Interviewer: The target is the ATP synthase delta subunit from Carnobacterium, or possibly one domain of it: MNNRQLADAFYQDSKEKGIVDVAFDNMMDVRQVLETIPNLGTILVDPRLEKYKRDHLLADLIQHFDINTQSFLHMLYDYQLISDIRDVVNEFEKIYDYKNRTVVAKVTTAVQLTESQKERLIDVMKQKLDAKKVLLHTIVDEHVLGGVVIEAESQVYDGSIRSNLEALEKQLIR

The starting design is a 66-residue minibinder: SEEEEYRKIFKRLIKILESMHKNGFNKSEVSIFLKEMSKGELFQKALKNLSKEEKKELIKKLSKFQ

Predicted starting complex, target first:
Amino acid sequence: MNNRQLADAFYQDSKEKGIVDVAFDNMMDVRQVLETIPNLGTILVDPRLEKYKRDHLLADLIQHFDINTQSFLHMLYDYQLISDIRDVVNEFEKIYDYKNRTVVAKVTTAVQLTESQKERLIDVMKQKLDAKKVLLHTIVDEHVLGGVVIEAESQVYDGSIRSNLEALEKQLIR
Amino acid sequence: SEEEEYRKIFKRLIKILESMHKNGFNKSEVSIFLKEMSKGELFQKALKNLSKEEKKELIKKLSKFQ
């Protein structure tokens, strides 16, 4: 596993347990320690220090963290990955920030969406984009036959027959 | 600020030394730890900028190791 995969695994585990915000706070606390002691991860794997003493030092340093965060840090330590802890924290923050983003979706439909339809579309888009919030910017365009066109984060989700009709329009109008 | 960072580094160092003493680290092992920390530029600057009171506390904590 690379550091991104380790951070993602911890993020997913934390999400399943409902503690992702606590895990984030704990990872930011680790960052503060590393700002103070930049090579702590290297020291924790240094064979010139007796392992049982390093074990206790780690335990003392992390005892105030959530038990699931402690388990993750112990796993990194036991698998000799703790020297990478700075990069793991950085990758976790990137995942956390991405998952907590707000996405604006431009939605073009042939008729105005009802509030119930907007709510359903927001829920679908949250899952599809893996985003915390989705804000709809709705546009009515009669040329969108029988479907919806959604544009978000430079991606287009074309659920209409408009693309089939665009070829005909070019032949007739151009 | 640099002053605030130096104080954070000192406070963290003292807590680490207390943990190391509690957990039976000897003088040689503490020396290894301090040598690795001293490779950091900010840590070096913090050590050079300790107050008289901080220097006394550091010496006291270090004297406890066998």

How does it sit on the target?

Designer: The structures, and every effect on binding, are computed by a model rather than measured. The binder presents its first two helices and the loop between them. Helix 1 lays I9, R12 and I16 across the target's V33, T36 and I37, then gathers S19, K22 and N23 around the target's D60. In the loop, G24 and F25 meet the target's K53. Helix 2 sets E29, I32, F33, E36 and M37 against a surface that includes the target's I37, I43, R48, L49 and K53.

Interviewer: The first design changes the binder with R7K and M20A, both in helix 1. R7 has no lasting contact, and M20 just grazes the target's L57. What happens?

Designer: Predicted binding is greatly reduced, and the binder can no longer be placed with confidence. R7K keeps its charge, whereas M20A removes much of a hydrophobic side chain that may support the fold. That makes M20A the likelier cause, but the two changes aren't separated.

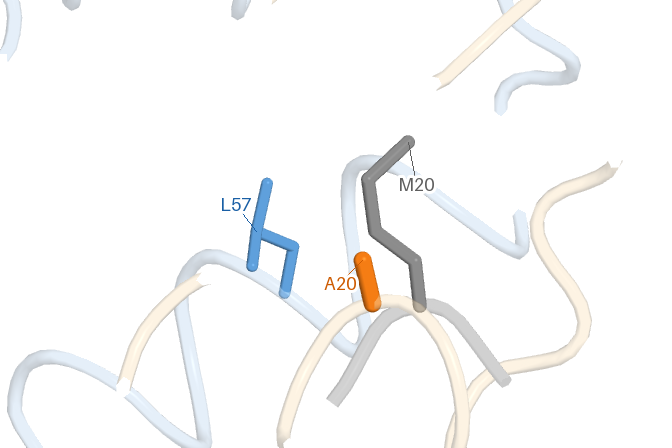
M20A is shown near the target's L57, with the old side chain gray, the new one orange and target residues blue. Only one of the repeated predictions is pictured each time, with dashes for its possible hydrogen bonds; the text counts only contacts that most of the models share.

Interviewer: What about S19N? This helix 1 serine rests against the target's D60 and hydrogen bonds to it.

Designer: It is strongly disfavored by the calculation. No reliable pose emerges, so there are no new contacts to read. Asparagine can donate hydrogen bonds too, but its short, branched side chain may fit poorly where the hydroxyl sits.

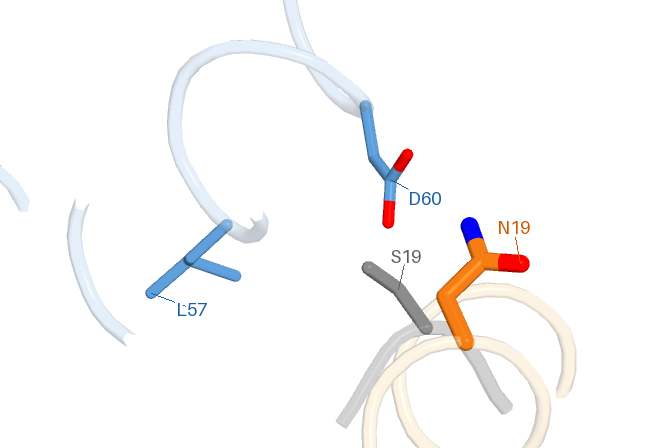
S19N is shown with the target's L57 and D60.

Interviewer: Next is E29R in helix 2. The glutamate touches the target's L49 and forms a salt bridge with its K53, but also lies near its negatively charged E50.

Designer: The change is predicted to be very harmful, so the starting design remains the incumbent, the best so far. The binder's placement is again uncertain. Reversing the charge probably turns attraction to the target's K53 into repulsion, outweighing any relief near E50.

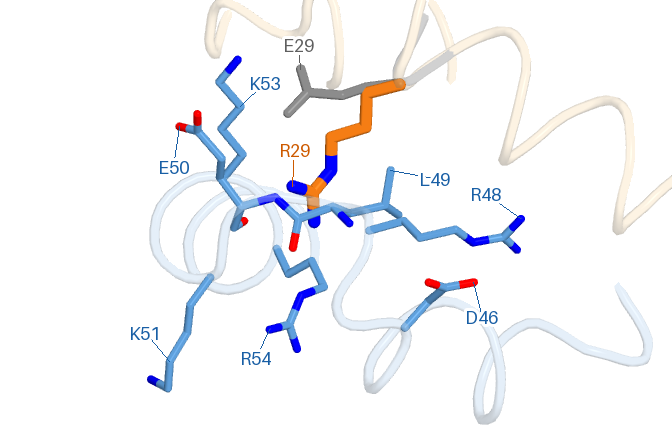
E29R, laid onto the earlier design's pose, is shown with the target's D46, R48, L49, E50, K51, K53 and R54.

Interviewer: And E5F, early in helix 1, where the glutamate has no consistent partner on the target?

Designer: Predicted binding is improved, and this becomes the incumbent. F5 leans on the target's E35, while the binder's E29 gains a hydrogen bond to the backbone of the target's E50. The benefit could come from the ring's packing or from removing a negative charge near E35.

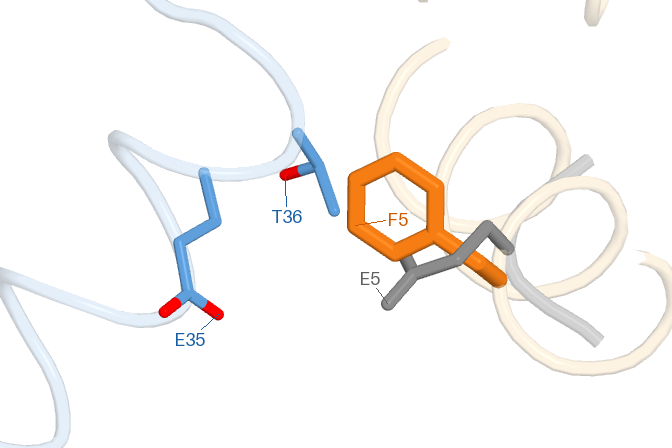
E5F is shown beside the target's E35 and T36.

Interviewer: F33I replaces a helix 2 ring that lies against the target's I43. How does that fare?

Designer: The calculation disfavors it, and F33 stays. The isoleucine touches the target's I43 and L49, but contacts shift elsewhere. The binder's R12 and N23 gain hydrogen bonds, its E29 and E36 lose some, and its I9 leaves the target's T36. A shorter, branched side chain may alter how both helices settle.

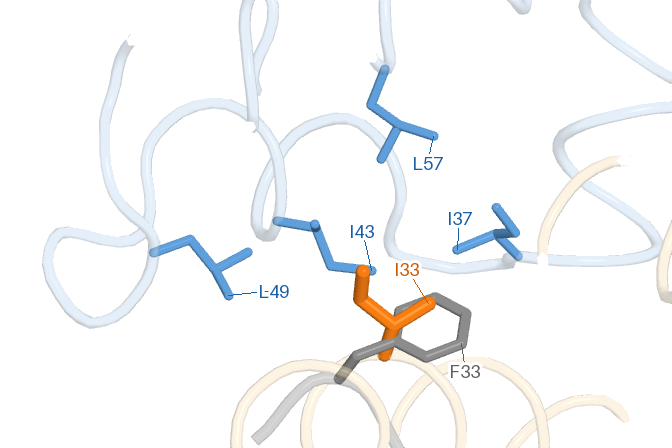
F33I is shown among the target's I37, I43, L49 and L57.

Interviewer: Back in helix 1 comes R12N. The arginine lies over the target's V33 and T36.

Designer: This is predicted to be helpful, and it joins E5F in the incumbent. N12 hydrogen bonds to the target's Q32 and T36 and touches its I37. The binder's I16, M20 and F33 gain packing against the target's L40, L57 and I37 respectively, though its N23 loses the hydrogen bond to the target's D60. The shorter side chain plausibly lets the hydrophobic surfaces draw closer.

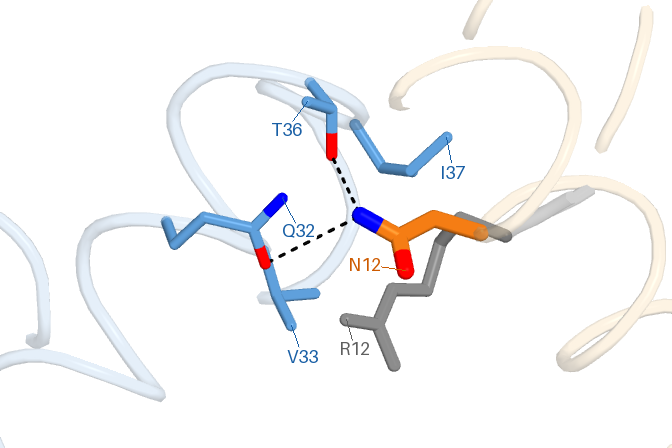
R12N is shown with the target's Q32, V33, T36 and I37.

Interviewer: Now K15F and M37A come together. K15 in helix 1 makes no regular contact, while M37 in helix 2 rests on the target's I37.

Designer: The pair is favored by the calculation, and both are carried forward. F15 lies against the target's D60 and L61, whereas A37 only brushes its I37 and P38. The binder's F43, in helix 3, now reaches the target's I37, and N23 regains its hydrogen bond, though M20 eases away from the target's L57. The new ring may cover hydrophobic surface, and the alanine may make room for F43, but neither change can be credited alone.

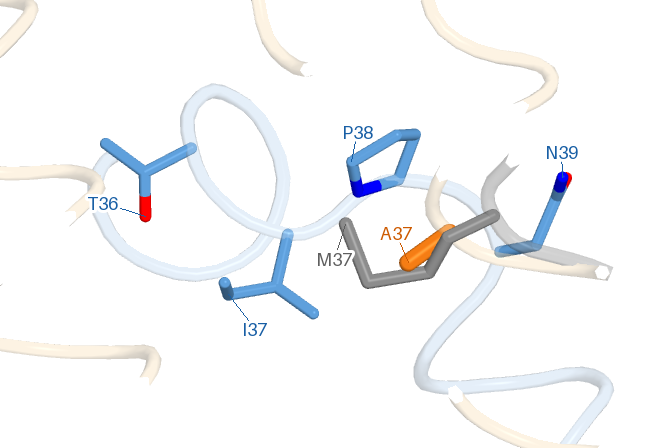
M37A is shown near the target's T36, I37, P38 and N39.

Interviewer: S19K alters the serine that hydrogen bonds to the target's D60. What does lysine do there?

Designer: Predicted binding is essentially unchanged, and the incumbent keeps serine. K19 touches the target's D60 without the hydrogen bond, and the binder's K22 gains packing on D60 as F15 loses it. So that hydrogen bond seems dispensable here. Flexible lysine may adapt where asparagine cannot, although S19N is made in a different background.

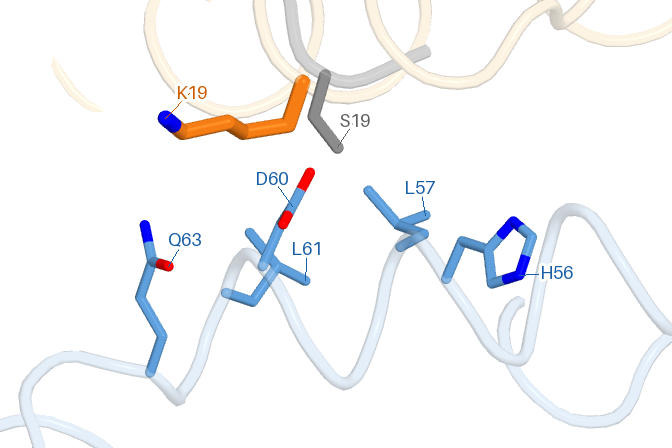
S19K is shown with the target's H56, L57, D60, L61 and Q63.

Interviewer: What of F10Y with M20A, both in helix 1? F10 has no stable contact with the target, and M20 skims its L57.

Designer: Predicted binding is sharply reduced, and neither change is kept. Neither new residue holds a contact. N12 gains some, but the binder's F5 leaves the target's T36, I16 leaves the target's L40, and E29 loses its backbone partner. Both designs containing M20A fare badly, which suggests the methionine supports the binding face, though that change never appears alone.

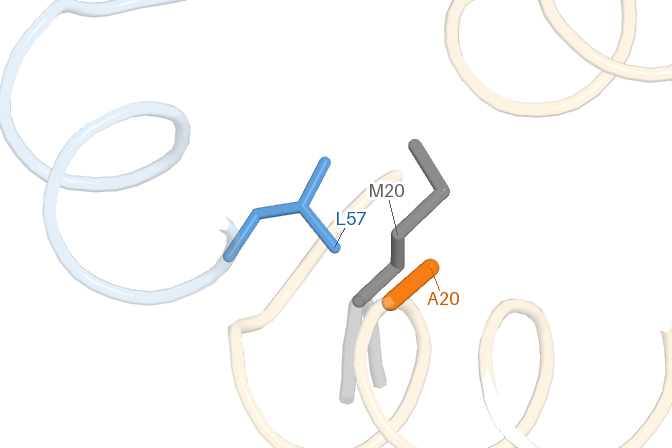
M20A is shown beside the target's L57.

Interviewer: G24A adds a methyl group in the binder's loop, where glycine makes a backbone hydrogen bond to the target's K53.

Designer: It is predicted to be harmless, but the incumbent stands. A24 makes the same bond, which needs no side chain, and the loop apparently has room. Elsewhere, the binder's K8 meets the target's Q32, and F25 slips off the target's L49.

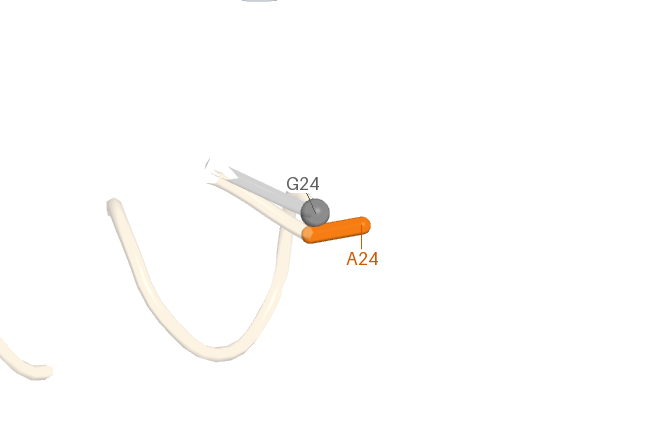
G24A is shown with no target residue close enough to be drawn.

Interviewer: How about N23H? This helix 1 asparagine touches the target's H56 and hydrogen bonds to its D60.

Designer: The calculation has no real preference, so N23 stays. Histidine makes both contacts, presumably because a ring nitrogen can stand in for the amide as a donor.

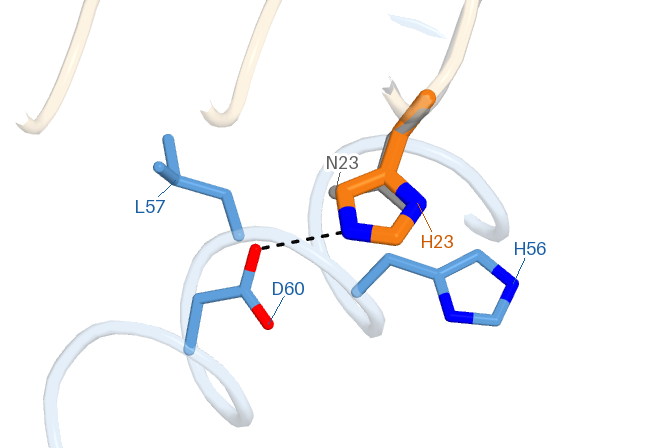
N23H is shown with the target's H56, L57 and D60.

Interviewer: L47I is in helix 3, at a leucine with no persistent target contact.

Designer: It leaves predicted binding about the same and isn't adopted. Isoleucine doesn't engage the target either, and probably serves similarly within the binder.

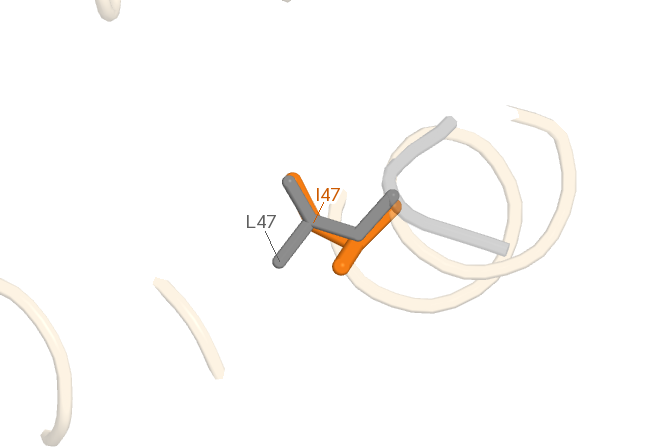
L47I is shown with no target residue near enough to appear.

Interviewer: Then N23H is paired with S38L. N23 meets the target's H56 and D60, while S38 in helix 2 has no regular partner there.

Designer: Together they are predicted to be harmless, without displacing the incumbent. H23 again preserves the asparagine's contacts. L38 finds no lasting contact, so its extra hydrophobic surface seems to go unused.

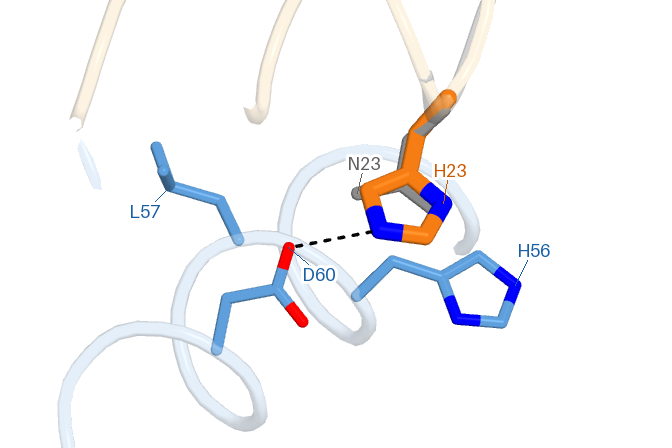
N23H is shown beside the target's H56, L57 and D60.

Interviewer: And E2L, at the start of helix 1, where the glutamate doesn't engage the target?

Designer: Predicted binding is effectively unchanged, and E2 remains. Leucine makes no stable contact either. Simply removing a negative charge from this end of the binder appears insufficient.

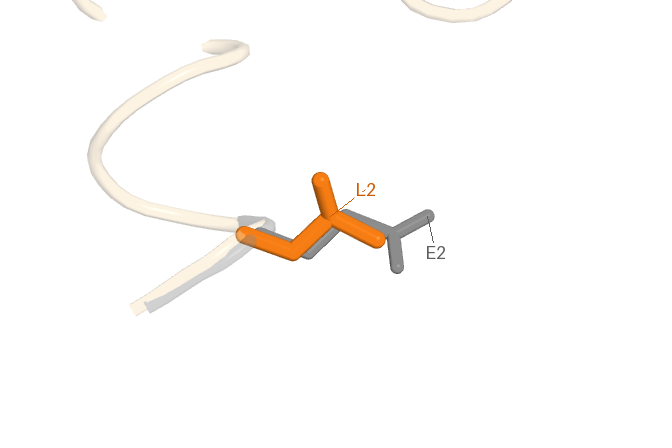
E2L is shown with no target residue within drawing range.

Interviewer: F5A removes the helix 1 ring that now lies on the target's E35 and T36. What follows?

Designer: The calculation neither favors nor disfavors it, and the incumbent keeps F5. Alanine loses both contacts at no evident cost. That suggests the gain from E5F owes more to removing glutamate near the target's E35 than to adding a ring.

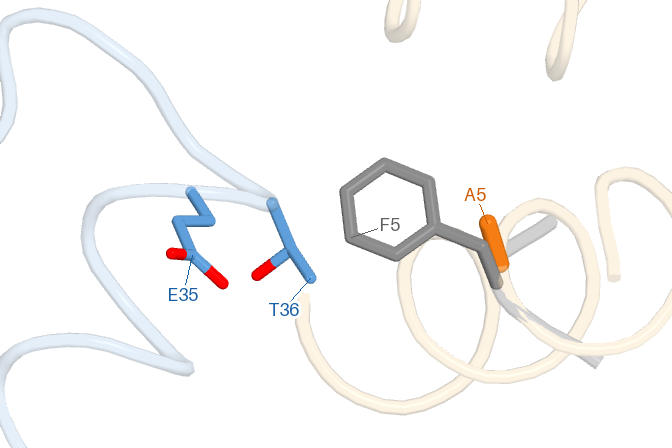
F5A is shown with the target's E35 and T36.

Interviewer: G40S changes a glycine in the loop after helix 2 that only brushes the target's P38.

Designer: It is predicted to be neutral and isn't carried forward. Serine does settle against that proline, but the added contact is probably too small to matter.

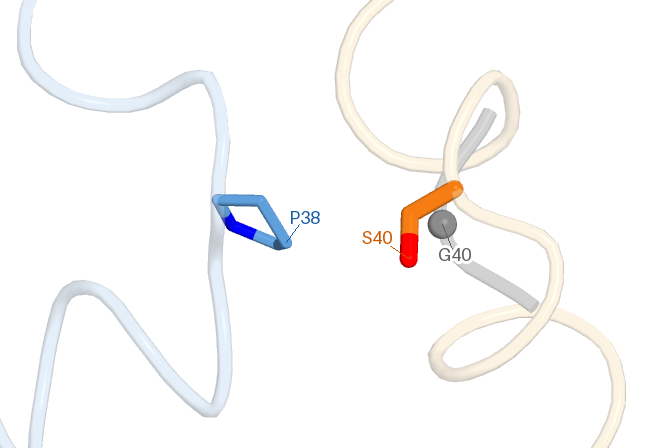
G40S is shown next to the target's P38.

Interviewer: E29D shortens the helix 2 glutamate. In the incumbent, it touches the target's L49 and K53, forms the salt bridge with K53, and hydrogen bonds to the backbone of E50.

Designer: Predicted binding holds about level, and E29 stays. Aspartate keeps the salt bridge and the contact with the target's L49, but loses the backbone hydrogen bond. Taken with E29R, this suggests that charge matters more than reach.

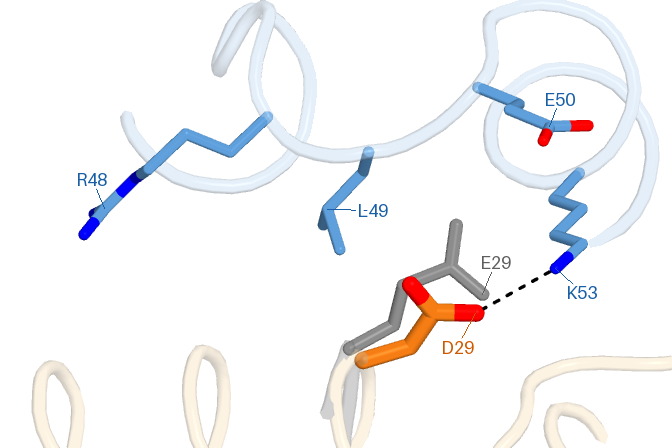
E29D is shown among the target's R48, L49, E50 and K53.

Interviewer: What about I16L? This helix 1 isoleucine sits against the target's I37, L40 and L61.

Designer: That change is predicted to be harmful, so I16 is retained. Leucine still touches the target's I37 and L61 but trades L40 for L57. The binder's F25 also leaves the target's L49, and E29 loses its backbone partner, but E29D tolerates both losses. The likelier cause is therefore local fit, with the same volume branching in a different place.

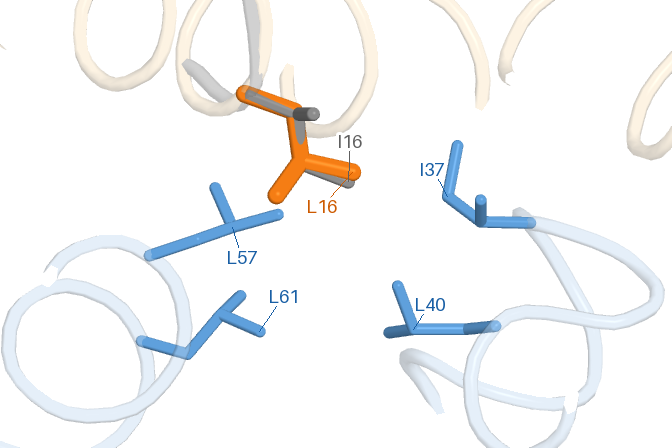
I16L is shown with the target's I37, L40, L57 and L61.

Interviewer: Which design comes out best overall?

Designer: The one carrying E5F, R12N, K15F and M37A. Its predicted binding is greatly improved over the start, and its interface is modelled with confidence. Its sequence is: SEEEFYRKIFKNLIFILESMHKNGFNKSEVSIFLKEASKGELFQKALKNLSKEEKKELIKKLSKFQ

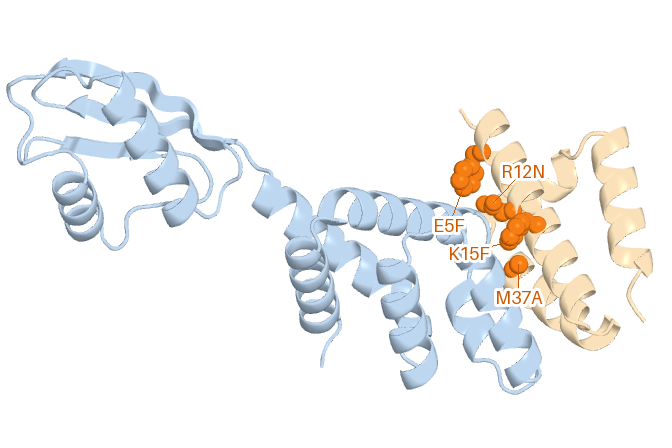
The whole final complex is shown with the target pale blue, the binder pale orange and the side chains that differ from the start as orange spheres.

Interviewer: So what does this target want from a binder?

Designer: The predictions favor a closely fitted hydrophobic center over the target's I37, L40, I43 and L61, with isoleucine at binder position 16 and phenylalanine at 33. Beside it, they prefer asparagine to arginine at 12, hydrogen bonding to the target's T36. They also favor F15 and A37 as a pair, with the binder's F43 reaching the target's I37 and P38.

Around that center, they favor an acidic residue at binder position 29, facing the target's K53, and an uncharged one, large or small, at 5. The binder's S19, K22 and N23 surround the target's D60, with lysine tolerated at 19 and histidine at 23. The binder's F25, I32 and E36 cover the area around the target's R48 and L49, though no design varies them.

The predictions argue against arginine at 29, asparagine at 19, and seemingly mild hydrophobic swaps at 16 and 33. Less directly, they argue against trimming M20 to alanine, even though it scarcely meets the target.